Designing a minibinder against a Shewanella LRAT domain-containing protein

The starting design is a 63-residue minibinder that lays two helices against a largely hydrophobic, helical surface of its target, an LRAT domain-containing protein from Shewanella. The target sequence may represent just one domain of that protein. All structures and binding effects described here come from computation, and none has been measured.

Target: MNNNLKPGSLLFRSKGIVEHVGVYLGGDRVIHSSPETGVKVVLIKEFCKGKAIKVQNVEDLDVETLSTRIETIFAGSTEYCLTSRNCQHIANYLIHGTPVSPQLRWALLGGVLGSLFATYRGSNSMLYLAGGALLGCLVYSGSLKYDLLLNENEIGSAIL

Starting design: ELEMLKDMPPAQKGFAKFAQFHIKDALDNGNEDGARMLASLFAWTFDQSPEFVDELLDYLRAQ

Modelled complex:
């Protein structure tokens, strides 16, 4: 019955065909990496930008481990990098200890498969590469499972 | 079928099978380097070890 967020939960916000992800820190705070700022701790309502958020709970991550990983991030480069420090790389590092972006990997596989299909059809490889990359993103995003959905008006009660 | 596919969501499994089709096609056409490159990308995408590449290629050769 209570929709309280727990520190370490993954928060997803739609950005069109891709999902933007951050890690809930407790209170009204979220850590994420964005193209505009790199890695930053922001208010949850700034993270949400007036949109609903989707939540994945993480059960086995203690606060001390999360704190240590945050310190490690800020001791290094916090600049946004699509291939090494995008929002998923940061979130996966904080939760699992490895900076991996599944969305990027699926986009790359999709792009390669798309360009191969274009060769089969005798078509423009660049367009099929782009279409395949987008499809790869959609396959990944559409396969995500969430524990709950919080509309904008539900966020205030969830952070208490 | 490969063990790693058993637990995949249906859309991901379909994409994985499409990738395997192209790897197999490369093998059937004698394009060993192309098949290995695709298998390496596949292994990386699905978070498999580098050793999985040879396993995947051997599996597909037997199909």
């Amino acid at each position: 019955m209570n929709n309280n967020l727990k520190p370490g939960s993954l928060l997803f916000r739609s950005k069109g065909i891709v999902e933007h992800v951050g890690v809930y820190l407790g209170g009204d705070r979220v850590i994420h990496s964005s193209p505009e700022t790199g890695v930053k701790v922001v208010l949850i309502k700034e993270f949400c930008k007036g949109k609903a958020i989707k939540v994945q709970n993480v059960e086995d991550l203690d606060v001390e481990t999360l704190s240590t990983r945050i310190e490690t991030i800020f001791a290094g480069s916090t600049e946004y990098c699509l291939t090494s420090r995008n929002c998923q790389h940061i979130a996966n590092y904080l939760i699992h200890g490895t900076p991996v972006s599944p969305q990027l990997r699926w986009a790359l596989l999709g792009g390669v498969l798309g360009s191969l299909f274009a060769t089969y059809r005798g078509s423009n490889s660049m367009l099929y590469l782009a279409g395949g990359a987008l499809l790869g993103c959609l396959v990944y995003s559409g396969s995500l499972k969430y524990d709950l959905l919080l509309n904008e008006n539900e966020i205030g009660s969830a952070i208490l | 079928e490969l063990e790693m596919l058993k637990d995949m969501p249906p859309a991901q499994k379909g994409f994985a099978k499409f990738a395997q089709f192209h790897i197999k096609d490369a093998l059937d056409n004698g394009n060993e380097d192309g098949a290995r490159m695709l298998a390496s990308l596949f292994a990386w995408t699905f978070d498999q070890s580098p050793e999985f590449v040879d396993e995947l290629l051997d599996y597909l050769r037997a199909q």

On the binder's first helix, Phe15 lies among target residues Trp106, Leu109, Gly110, Leu113, Leu135 and Gly136. To one side, binder Gln12 meets target Trp106, Val139 and Ser143, which Pro9 also touches from the preceding loop. To the other, binder Phe18, Ala19 and His22 gather around target Leu113. The second helix sets Leu38, Leu41, Trp44, Thr45 and Phe46 along the target stretch from Arg105 to Leu116, and Asp47, in the loop that follows, forms a salt bridge with target Arg105. Each design is compared with the baseline, the best design so far, and every edit is to the binder.

The first design carries F15H, which is predicted to be strongly deleterious. Phe15 fills a site made of the target's tryptophan, leucines and glycines, whose lack of side chains leaves room for a ring. With histidine, the binder can no longer be placed reliably. A smaller, more polar ring probably fills this site less well and pays more to shed its water. The baseline stands.

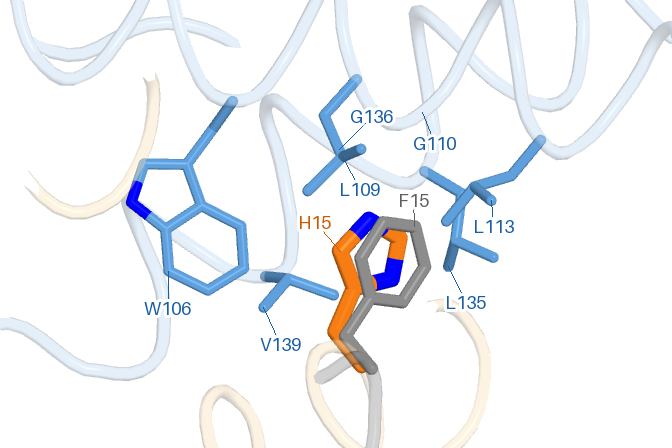
F15H beside target Trp106, Leu109, Gly110, Leu113, Leu135 and Gly136, with the old side chain gray, the new one orange and the target's residues blue. These views use one predicted model apiece and draw its polar contacts as dashes; a bond that most other predictions lack is treated as absent in the text.

With Q12E+F15L+F46Q+D47Q, predicted affinity decreases sharply. The edits put a negative charge near target Val139, remove the rings of binder Phe15 and Phe46 from beside target Trp106 and Leu109, and neutralize the partner of target Arg105. No dependable bound arrangement emerges. Lost aromatic packing is a plausible cause, but the edits cannot be judged separately, and none is kept.

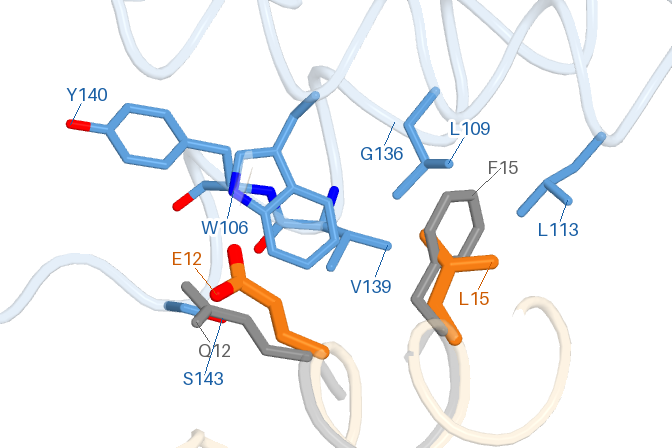
F15L and Q12E, laid onto the earlier design's pose, near target Trp106, Leu109, Leu113, Gly136 and Val139.

H22F is predicted to strengthen binding. Binder His22, on the first helix, touches target Leu113 and Leu116. Phenylalanine keeps those contacts and also reaches Phe117 and Tyr120. A nonpolar ring likely suits this patch of leucines and aromatic side chains better than a polar imidazole does. This design becomes the baseline.

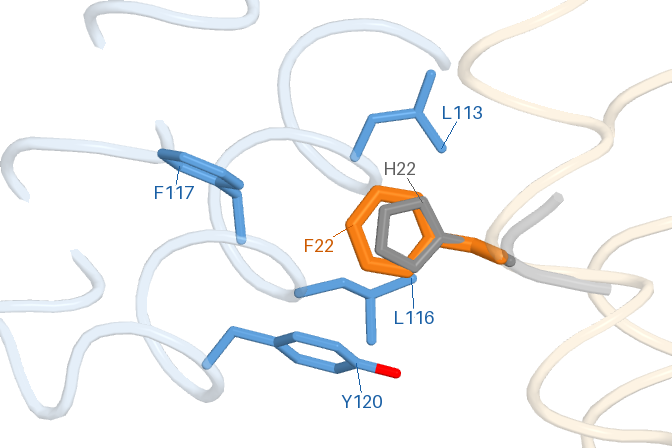
H22F with target Leu113, Leu116, Phe117 and Tyr120.

The design with P9K+D25E+L38F+T45L is expected to be a much weaker binder. In the baseline, binder Pro9 touches target Ser143, Asp25 hydrogen-bonds to Tyr120, Leu38 rests on Leu116, and Thr45 fits against Arg105, Trp106 and Leu109. After the edits, the binder's position is uncertain. Larger side chains at 38 and 45 may crowd the second helix against the target, though no single edit can be blamed. All are dropped.

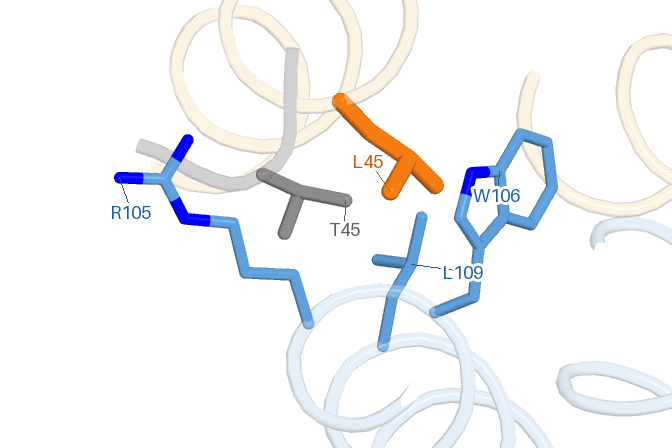
T45L with target Arg105, Trp106 and Leu109.

D25T is predicted to be deleterious. Binder Asp25, about a turn beyond Phe22, hydrogen-bonds to target Tyr120, whereas threonine makes no consistent contact with the target. A carboxylate is a good acceptor for a tyrosine hydroxyl, and the neutral, branched threonine is probably poorly placed to substitute. Aspartate stays.

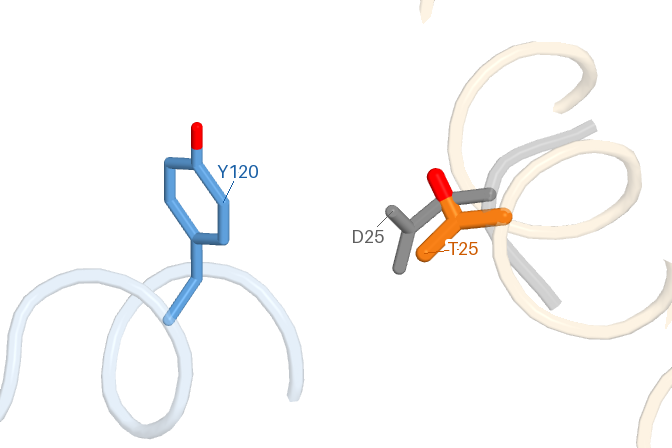
D25T near target Tyr120.

Q12H leaves predicted affinity essentially unchanged. In the current baseline, binder Gln12 touches target Trp106 and Ser143. Histidine keeps these, adds contact with Val139 and hydrogen-bonds to that residue's backbone, while binder Phe15 loses touch with target Leu135. The gain and loss may offset each other, a reminder that a new hydrogen bond need not improve a design. The edit is not adopted.

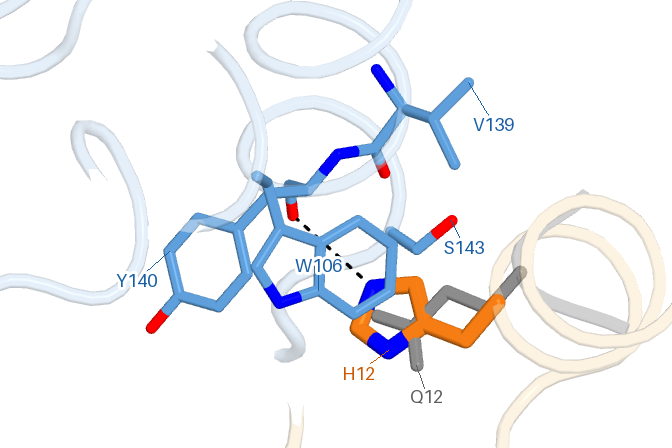
Q12H with target Trp106, Val139, Tyr140 and Ser143.

With F22L, the binder is predicted to bind far more weakly. Binder Phe22 spans target Leu113, Leu116, Phe117 and Tyr120, and the leucine variant finds no convincing place on the target. Since even histidine supports a defined complex here, hydrophobicity alone seems insufficient. The position appears to need a flat ring, preferably a nonpolar one, and Phe22 remains.

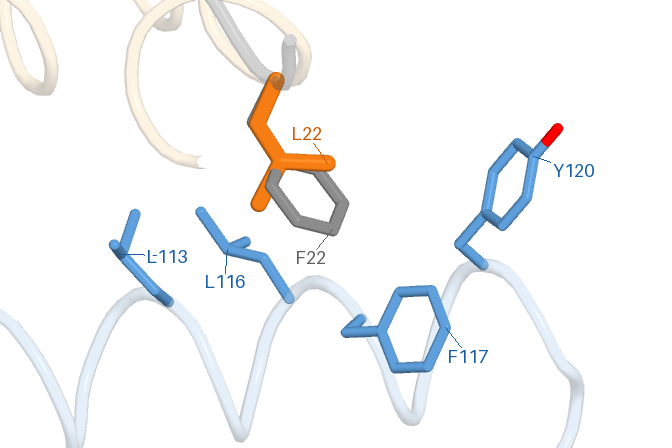
F22L with target Leu113, Leu116, Phe117 and Tyr120.

F18W is predicted to be beneficial. Binder Phe18 lies against target Leu113 and Phe117. Tryptophan retains both and extends to Leu135, which binder Phe15 no longer touches. The broader indole may cover the hydrophobic surface between these target helices more fully, even though the Leu135 contact has simply changed hands. Trp18 joins Phe22 in the baseline.

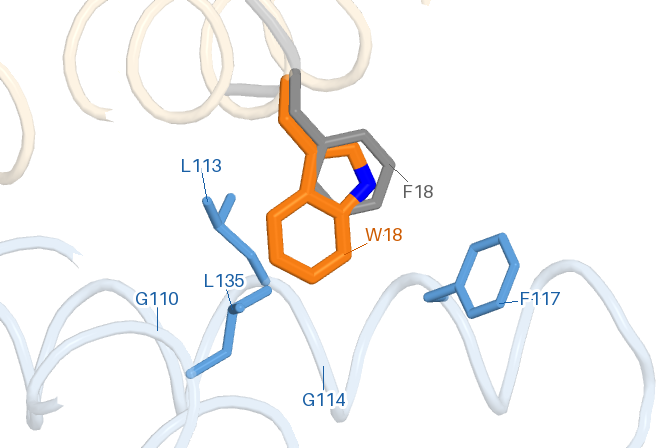
F18W with target Gly110, Leu113, Gly114, Phe117 and Leu135.

The next edit, D47N, is predicted to be neutral. In the binder loop after the second helix, the salt bridge to target Arg105 becomes a hydrogen bond to the same residue, and elsewhere binder Trp18 loses contact with target Leu135. The result suggests that the charge pairing adds little over a neutral polar contact, as is common where water competes. The baseline keeps Asp47.

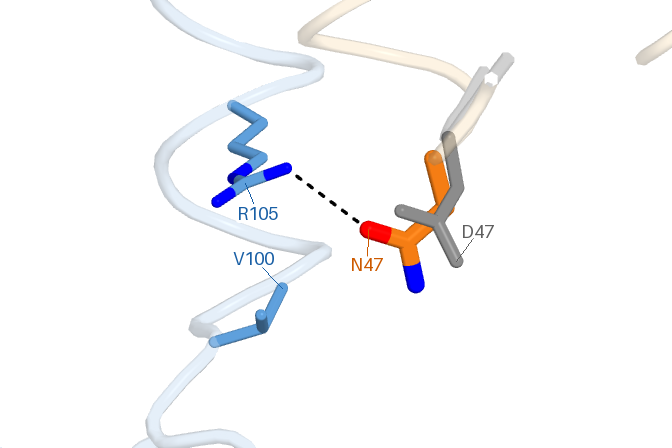
D47N with target Val100 and Arg105.

D47W is predicted to weaken binding. Tryptophan gives up the salt bridge with target Arg105 and leans on Val100 and Pro102, while binder Phe15 regains target Leu135. These nonpolar contacts apparently do not make up for replacing a small polar loop residue with a bulky ring. The edit is set aside.

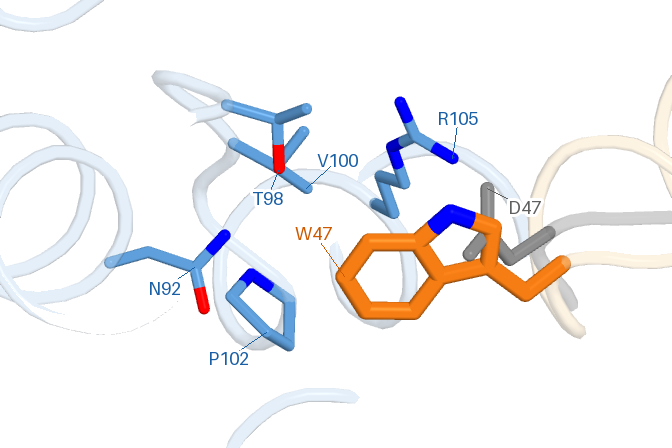
D47W with target Val100, Pro102 and Arg105.

With D47E, predicted affinity increases. Glutamate is longer than aspartate by one methylene group, and it touches target Val100 without retaining the salt bridge to Arg105. It may combine a little nonpolar contact with a favorable charge in the arginine's vicinity, but the contacts alone do not explain the gain. Glu47 is carried forward.

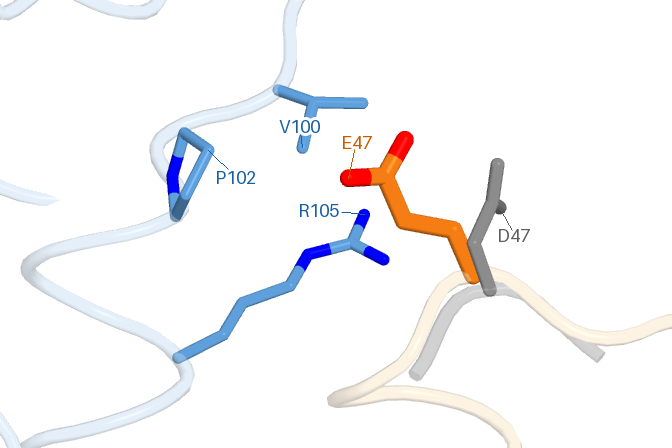
D47E with target Val100, Pro102 and Arg105.

The E47R design is expected to be a weaker binder. Arginine keeps the contact with target Val100 and adds a hydrogen bond to Thr98, but it also brings positive charge near target Arg105, where repulsion is plausible. Tryptophan, glutamate and arginine all reach Val100, so that contact cannot by itself account for their differing outcomes. Glu47 stays.

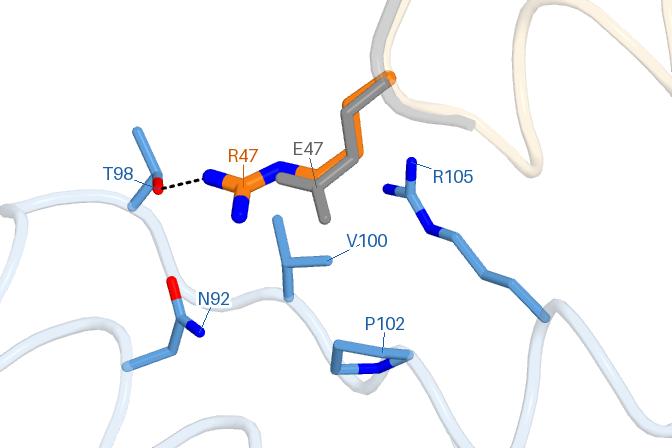
E47R with target Thr98, Val100, Pro102 and Arg105.

F15Y makes no appreciable difference to predicted binding. Tyrosine preserves the binder's contacts with target Trp106, Leu109, Gly110 and Gly136, trades Leu113 for Val139, and hydrogen-bonds to the backbone of Trp106 and Gly110. Those bonds may just repay the cost of burying a hydroxyl, while the benzene ring still fills the site. The baseline retains Phe15.

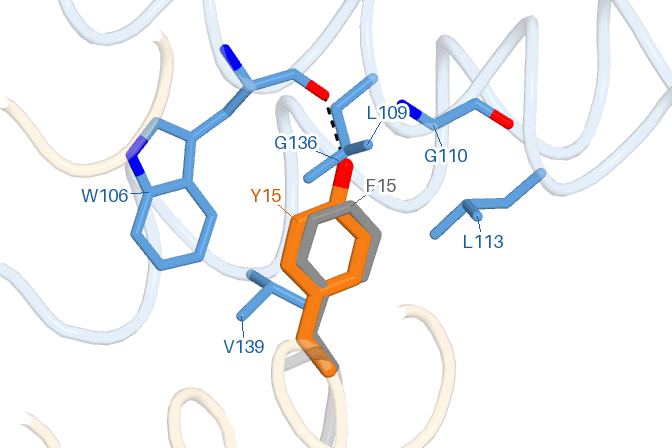
F15Y with target Trp106, Leu109, Gly110, Leu113, Gly136 and Val139.

F15E is predicted to weaken binding severely. It removes the ring from among target Trp106, Leu109, Gly110, Leu113 and Gly136, and the modelled complex becomes unreliable. Burying a carboxylate with no positive partner is likely costly. Taken with histidine and tyrosine, this suggests that the site tolerates polarity only on a large aromatic side chain that can satisfy it. The edit is discarded.

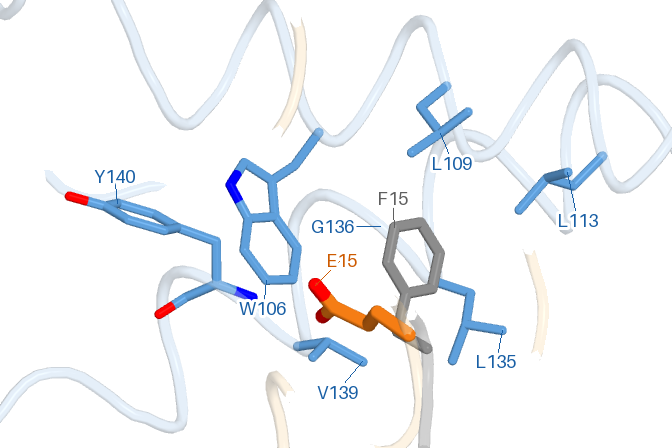
F15E, laid onto the earlier design's pose, near target Trp106, Leu109, Leu113, Leu135 and Gly136.

For P9L+L38I+T45I+F46Y, predicted affinity decreases steeply. The edits alter the binder's contact with target Ser143, change the branching against Leu116, enlarge the residue beside Arg105, and add a hydroxyl near Trp106 and Leu109. The binder has no well-defined placement afterward. As in the earlier design that changed positions 9, 38 and 45 together, a snug fit along the second helix may be disturbed, but the cause is not isolated. The baseline is unchanged.

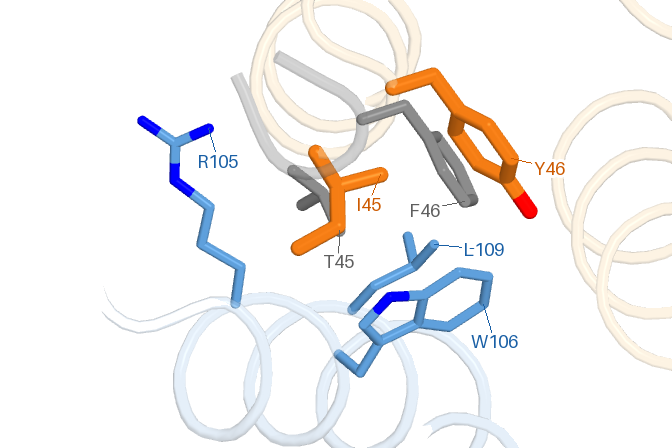
T45I and F46Y with target Arg105, Trp106 and Leu109.

With A11Q+Q12V+F15Y+F21L, the binder is predicted to bind more tightly. On the first helix, Ala11 only grazes target Val139 and Ser143, whereas Gln11 hydrogen-bonds to the backbone of Gly142. Val12 keeps Trp106 but gives up Val139 and Ser143. Tyr15 again bonds to the backbone of Trp106 and Gly110, and touches Leu135 and Val139 in place of Leu113. Leu21 lacks the contact Phe21 makes with target Tyr120. Elsewhere, binder Pro9 loses target Ser143 and binder Trp18 loses target Phe117. Because F15Y alone is predicted to be neutral, the gain probably involves the other edits or their combination. All four are kept.

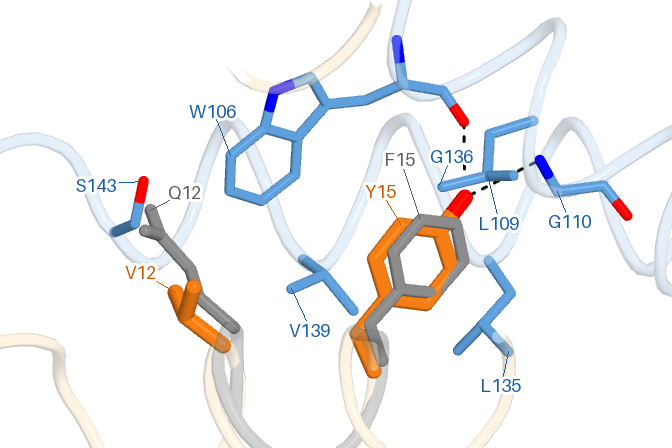
F15Y and Q12V with target Trp106, Leu109, Gly110, Leu135, Gly136 and Val139.

This last design, A11Q+Q12V+F15Y+F18W+F21L+H22F+D47E relative to the start, is the best overall. Its interface is modelled with confidence, and it is expected to be a much stronger binder than the starting design.

Final design: ELEMLKDMPPQVKGYAKWAQLFIKDALDNGNEDGARMLASLFAWTFEQSPEFVDELLDYLRAQ

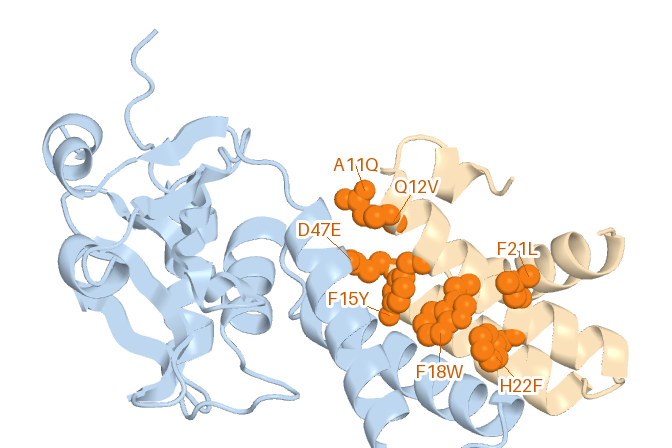
The whole final complex, with the target pale blue, the binder pale orange and the side chains that differ from the start as orange spheres.

The predictions favor a binder that presents a row of aromatic side chains to this target's hydrophobic helices. Binder position 15 takes phenylalanine or tyrosine beside target Trp106, Gly110 and Gly136. Position 18 favors tryptophan against Leu113 and Leu135, and position 22 favors phenylalanine against Leu113, Leu116 and Phe117. On the second helix, Leu38, Leu41, Trp44, Thr45 and Phe46 cover the target from Arg105 to Leu116 and are best retained, although none is tested alone.

Around this core, the predictions favor glutamate at binder position 47 and aspartate over threonine at 25, though the bond from Asp25 to target Tyr120 is not among the final contacts. Gln11, Val12 and Leu21 are supported only as a group with Tyr15. The substitutions to avoid are histidine or glutamate at 15, leucine at 22, and tryptophan or arginine at 47.